A binder for this site on a NUDIX hydrolase from Actinomycetes faces a mixed chemical problem. Strands rich in glycine and nonpolar residues lie among loops carrying acids and arginines, so it has to cover greasy surface without stranding the charges nearby. All structures and binding outcomes here are predictions, and none has been measured.

Target sequence: MAKQPLPGAEYYAGLPHHVVGAGAVLRDSDGRVLLVRPAYRSDTWEIPGGALEHGEYPWQAAVREVKEELGLNLPPGRLLAIDIVPTQDDGRLPLINFLFDGGVLSPAEAAAVRPCDEELSAVAWSTRSEWTARLAPHMARRIDACMHAVETGRTVYLQYGRPLENGHQ

Starting nanobody: EVQLVESGGGLVQAGGSLRLFCAASGFTGTLIFDAWLRQAPGKRREWVALIYSGGRKRYAKSVKDRFTISRDNAKNTVSLQMNSLKPEDTAIYFCAKEVVVLLSLYLSWGQGTQVTVSS

Structure prediction before any mutation:
Amino acid sequence: MAKQPLPGAEYYAGLPHHVVGAGAVLRDSDGRVLLVRPAYRSDTWEIPGGALEHGEYPWQAAVREVKEELGLNLPPGRLLAIDIVPTQDDGRLPLINFLFDGGVLSPAEAAAVRPCDEELSAVAWSTRSEWTARLAPHMARRIDACMHAVETGRTVYLQYGRPLENGHQ
Amino acid sequence: EVQLVESGGGLVQAGGSLRLFCAASGFTGTLIFDAWLRQAPGKRREWVALIYSGGRKRYAKSVKDRFTISRDNAKNTVSLQMNSLKPEDTAIYFCAKEVVVLLSLYLSWGQGTQVTVSS
């Protein structure tokens, strides 16, 4: 069998690139979802999470980010959704987000949650009407899909917060 | 508030060199890349050089082997060494930074610095 050279670094640099993020959907006993606000922005909220570091799997990144941001040690949770965020008109890279179940915190645990990271200015336990009003539409759709995935037990594939027609439910 | 400030622009003769600097402040989150772009009069803004958080660099074909992008993490600065300058390199040069905060990407750039290459 003839030896073939492996592609060089220039070939890999030319392939389409995506940033990968991972986060966790944390819930309280009333079905609220934990949202966090970045310290330098007043116009957005998100679920806790962040980008993968070199050598990390998405679940590891979600665990690390929740610990860093909130001081919580997440138990392992299942994947609820993968959401593809396309490039925008400003030319930013596209993003793949992995969204894990963060479980249900007891009332005492939920009441104690506070930012542990200077990058966060606030946390809030949000109802569906609140996250729909607070978040960009695609992010609100993402959380809605995650909560549906909690009910059904099935992981959902999303594009900009929308399930595919064949992948519904 | 996030801020990017370019410096080091100016007038230089063809064949000469300049070094541009970009100072960043107020950024949080995970770095994806730093970059330099340029915009010549009457033209659209174009990418010049890019350095990913892991250190991998990319260059526009028109500047490859003449320009070098570098990042100094200790000083939170990015630089562009420009050698063998041509009149065609005359433009406003902007630095840019893309970061991830939580589960969102943010791309920012500064006000720019003028580079003029005379023949």

The nanobody's CDR3 makes most of the starting contacts. Each design is compared with the template, meaning the best design so far, and mutations are always in the binder.

With valine in place of Leu107, the complex is likely looser than with the template. This CDR3 leucine rests against the target's Asp90 and Arg92. Valine may be too short to do the same, but the mutant has no reliable modelled pose to check.

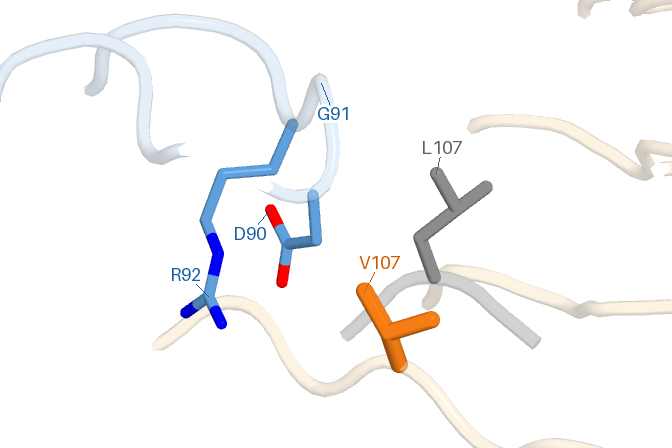
Valine (orange, new) in place of Leu107 (gray, old), with target Asp90, Gly91 and Arg92 in blue. Throughout, dashed lines are the polar contacts of just the one model drawn; the text goes by what most predictions agree on, which may be fewer bonds.

When it comes to asparagine in place of Ser104, predicted binding gets worse. The serine, also in CDR3, hydrogen-bonds to target Glu46. The mutant cannot be placed with confidence, so it is only an inference that the larger amide fits poorly where the hydroxyl sat.

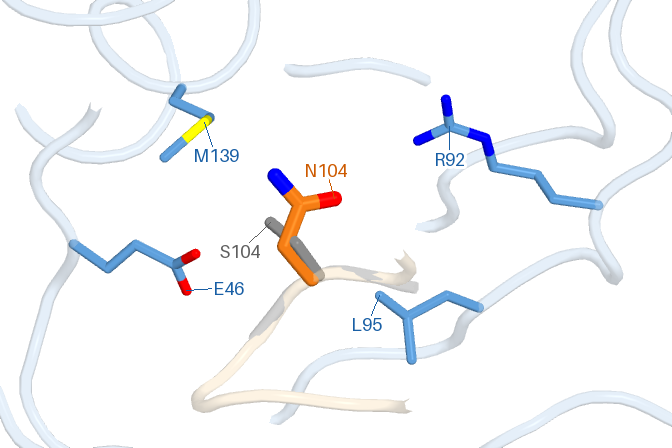
Asparagine in place of Ser104, with target Glu46, Arg92, Leu95 and Met139.

The mutant with threonine in place of Lys57 is expected to bind about as well as the template. Neither side chain at this CDR2 position keeps a steady hold on the target, which probably explains the indifference. Lysine stays.

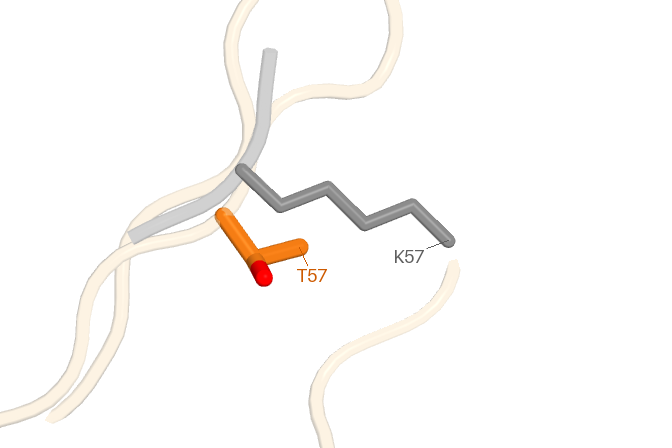
Threonine in place of Lys57, with no target residue near enough to draw.

For threonine in place of Tyr106, predicted affinity is sharply down. This CDR3 tyrosine lies against target Arg41, and an aromatic face is a good partner for arginine's flat, charged end. Threonine offers no such face, a plausible cause, although its own pose is uncertain.

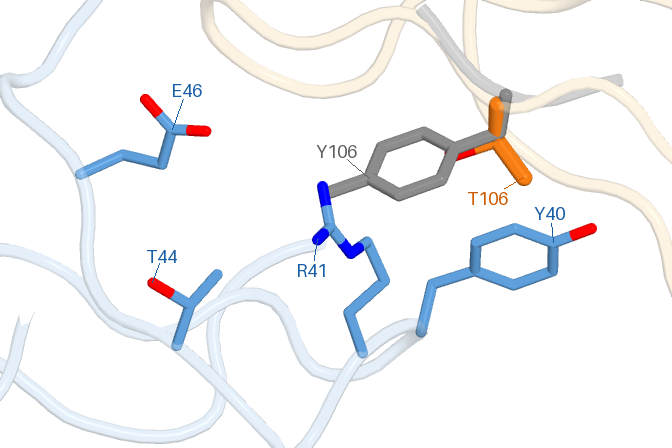
Threonine in place of Tyr106, with target Tyr40, Arg41, Thr44 and Glu46.

The complex bearing methionine in place of Val100 is likely far tighter. Valine at this CDR3 position touches target Ala51, while methionine keeps that contact and reaches target Leu95 too. Its long, flexible side chain seems to fill nonpolar space that valine leaves empty. The binder's Tyr52 also comes to rest on target His17. This design becomes the template.

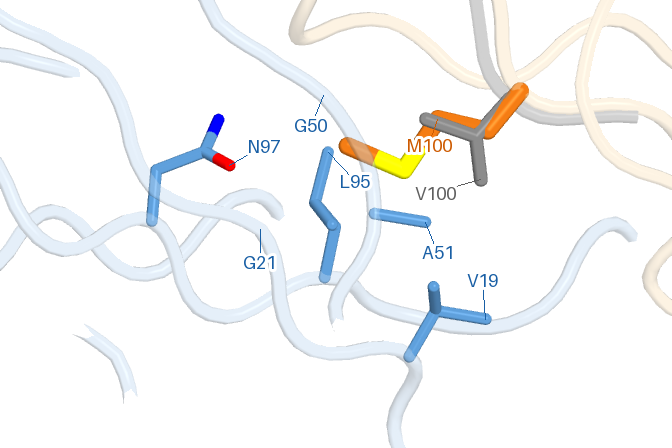
Methionine in place of Val100, with target residues including Val19, Ala51 and Leu95.

With leucine in place of Phe33 and threonine in place of Leu102, computed binding stays about where it was. In CDR1, leucine covers target Leu93 as phenylalanine does. In CDR3, threonine still touches target Glu46 but gives up Val36, Pro38 and Leu120, while its backbone bonds to that of target Gly50. The binder's Gly29 also gains a backbone hydrogen bond to target Glu119. Gains and losses may cancel, and neither mutation is kept.

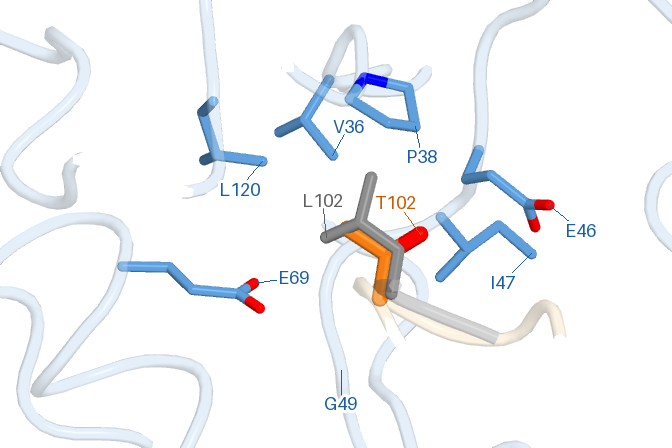
Threonine in place of Leu102, with target residues including Val36, Pro38, Glu46 and Leu120.

The mutant with aspartate in place of Leu107 has greatly diminished predicted binding. It still touches target Arg92, but now holds a negative charge close to target Asp90, and repulsion is the likely cost. The binder also loses Trp109's contact with that aspartate and Tyr52's hydrogen bond to target His17. Taken with the valine result, this suggests that leucine's reach and neutrality both matter.

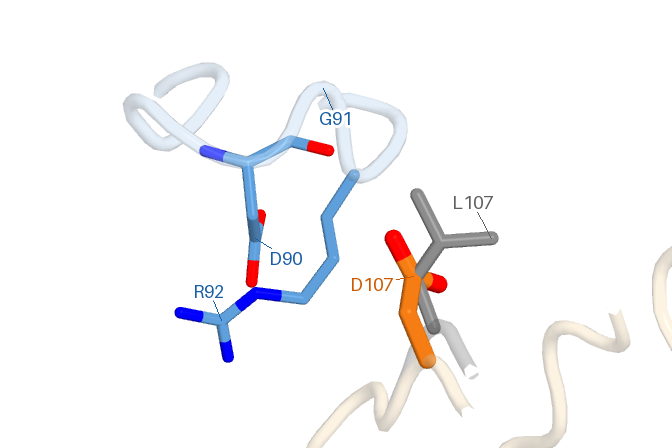
Aspartate in place of Leu107, with target Asp90, Gly91 and Arg92.

For methionine in place of Ile32 together with lysine in place of Ser104, modelled affinity falls steeply. In the template, Ile32 of CDR1 leans on target Val19 and Ser104 bonds to target Glu46. Lysine might look a natural partner for that acid, but no trustworthy pose emerges, and the loss cannot be assigned to either mutation alone.

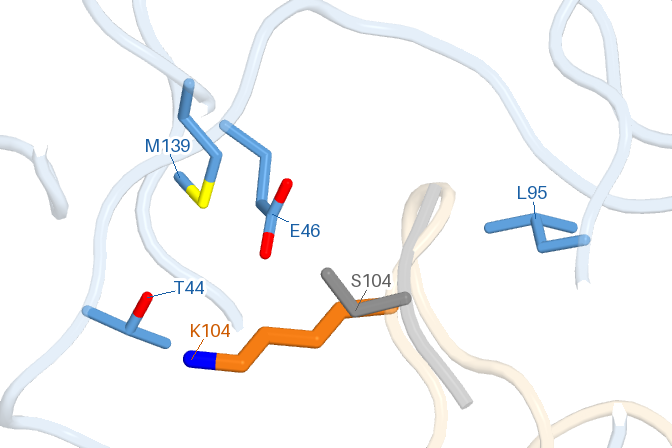
Lysine in place of Ser104, with target Thr44, Glu46, Leu95 and Met139.

With serine in place of Thr30, the complex is likely no different in strength. The CDR1 threonine sits against target Ala51, which serine, a methyl group smaller, only grazes. That contact appears to be worth little, and the template is unchanged.

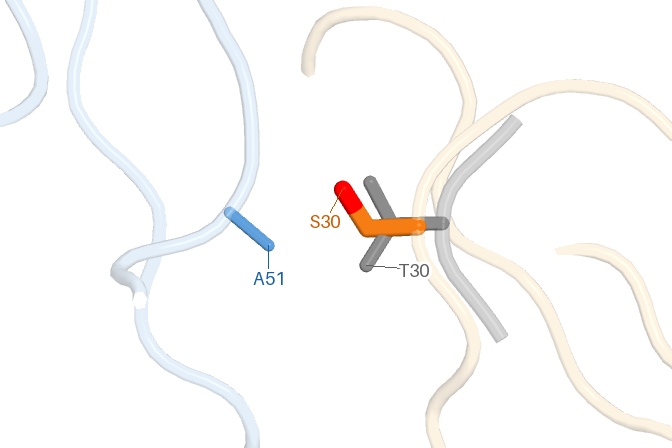
Serine in place of Thr30, with target Ala51.

As for arginine in place of Phe33, predicted binding gets better. Arginine preserves the contact with target Leu93 and adds a hydrogen bond to the backbone of target Gly91, plausibly because it combines a greasy stem with a polar tip. Elsewhere, binder Gly29 bonds to target Glu119 and binder Glu98 settles against target Leu93, while binder Tyr52 lets go of target His17 and binder Arg58 loses its bond to target Ala13. The arginine is carried forward.

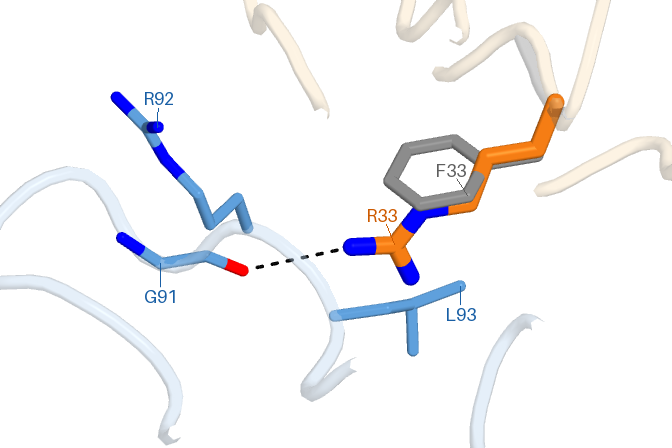
Arginine in place of Phe33, with target Gly91, Arg92 and Leu93.

The mutant with aspartate in place of Met100 is expected to bind far more weakly. It yields no dependable pose, but methionine's partners on the target, Ala51 and Leu95, are nonpolar. A short carboxylate there would presumably shed water with little in return.

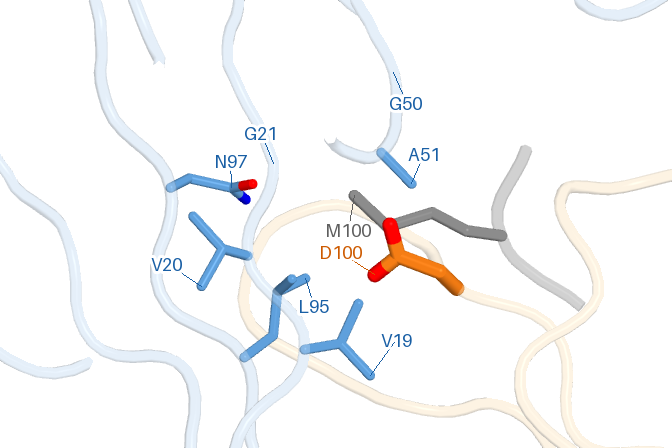
Aspartate in place of Met100, laid onto the template's pose, with target residues including Ala51, Leu95 and Asn97.

For serine in place of Arg56 plus threonine in place of Arg58, computed affinity is up. In CDR2, Arg56 touches target Ala13 and hydrogen-bonds to target His17, whereas serine makes no lasting contact. Position 58 only brushes that alanine either way. Binder Tyr52 regains its seat on target His17, so trimming the arginines may let the loop settle, though the contacts explain this only partly. Neither mutation can be credited separately, and both enter the template.

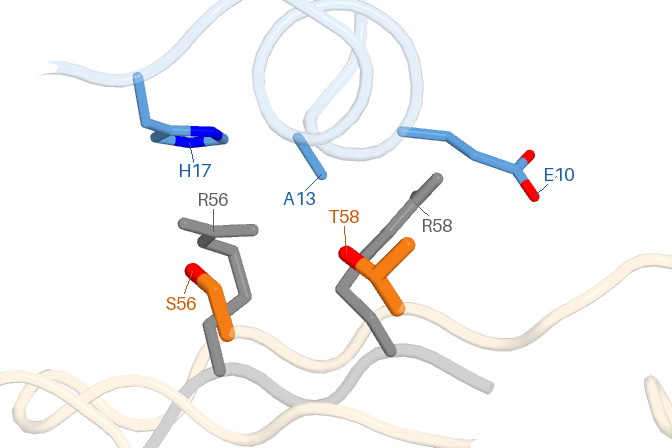
Serine in place of Arg56 and threonine in place of Arg58, with target Glu10, Ala13 and His17.

The complex with tyrosine in place of Met100 is likely looser. Tyrosine keeps target Ala51 and Leu95, adds Val19, Gly21 and Gly50, and hydrogen-bonds to target Asn97. Binder Leu102 even gains a backbone bond to target Gly50. However, binder Leu103 loses its contacts with target Gly21 and Gly49 and its backbone bond to target Glu46. The ring apparently wins its contacts by crowding a neighbor.

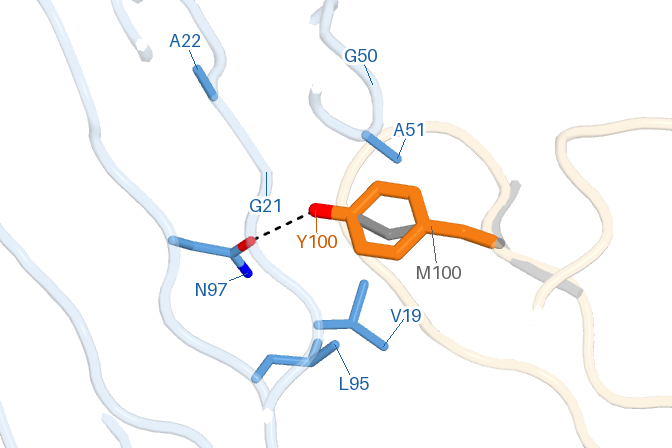
Tyrosine in place of Met100, with target residues including Gly21, Ala51, Leu95 and Asn97.

When it comes to isoleucine in place of Val101, predicted binding holds level. Both CDR3 side chains lie on target Pro38, and the extra carbon finds no new partner. Binder Thr58 makes fuller contact with target Ala13, to no evident benefit, so valine stays.

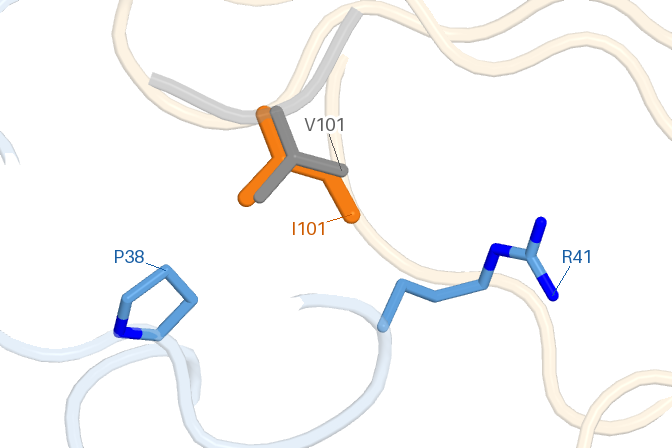
Isoleucine in place of Val101, with target Pro38 and Arg41.

The mutant with phenylalanine in place of Leu103 shows diminished modelled binding. This CDR3 leucine nestles against the target's Gly21, Ala22, Gly23, Ile47, Gly49, Gly50 and Asn97. Phenylalanine reaches target Leu99 but loses Gly21, Gly50 and the backbone hydrogen bond to Asn97. A glycine-lined surface is largely backbone, and probably cannot adjust to a rigid ring.

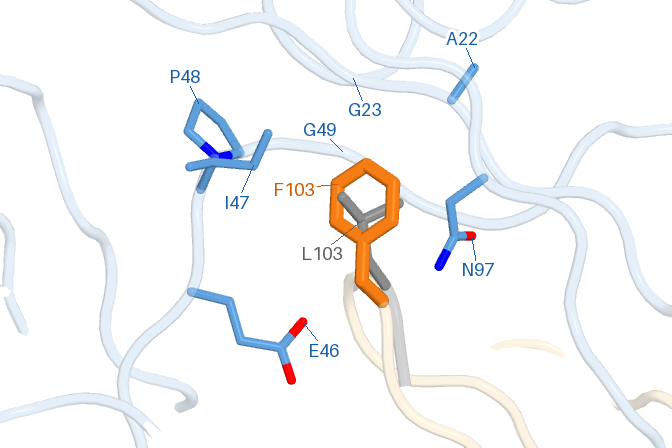
Phenylalanine in place of Leu103, with target residues including Ala22, Gly23, Ile47 and Asn97.

For lysine in place of Leu102 with aspartate in place of Ser104, predicted affinity is down. Lysine forms salt bridges with target Glu69 and Glu119 but leaves Pro38, and aspartate trades serine's bond to target Glu46 for a salt bridge with target Arg92. Binder Tyr52 and Leu103 also lose touch with target His17 and Gly50, respectively. The ion pairs may not repay the lost packing and the cost of desolvating charges, though each mutation's share is unknown.

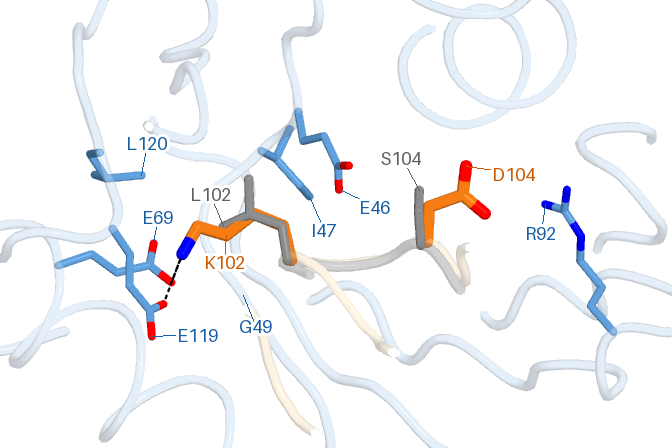
Lysine in place of Leu102 and aspartate in place of Ser104, with target residues including Glu46, Glu69, Arg92 and Glu119.

The best design overall carries arginine in place of Phe33, serine in place of Arg56, threonine in place of Arg58 and methionine in place of Val100. It is predicted to bind far better than the start, with a confidently modelled interface.

Final sequence: EVQLVESGGGLVQAGGSLRLFCAASGFTGTLIRDAWLRQAPGKRREWVALIYSGGSKTYAKSVKDRFTISRDNAKNTVSLQMNSLKPEDTAIYFCAKEVMVLLSLYLSWGQGTQVTVSS

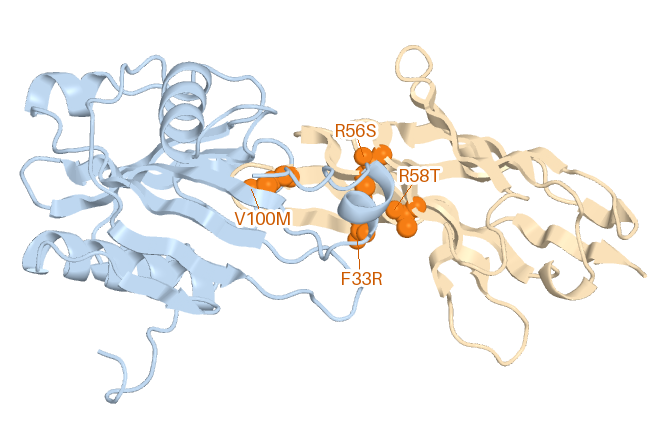
The whole final complex, with the target pale blue, the binder pale orange and the side chains that differ from the start as orange spheres.

The predictions favor a binder whose CDR3 lays fitted, nonaromatic side chains across the target's strands: Met100 on target Ala51 and Leu95, and Leu103 on the glycine-rich surface, supported by binder Val101, Leu102 and Leu105. Toward the charged loops, they favor a small hydroxyl at binder position 104 for target Glu46, tyrosine at 106 for target Arg41, and leucine at 107 beside target Asp90 and Arg92. Outside CDR3, they prefer arginine at 33, which both packs and hydrogen-bonds, and small polar residues at 56 and 58 as a pair. They disfavor acids at 100 or 107, smaller side chains at 106 or 107, a bulkier one at 104, and rings replacing Met100 or Leu103. Extra contacts and salt bridges seem a poor bargain when they unsettle the binder's Leu103.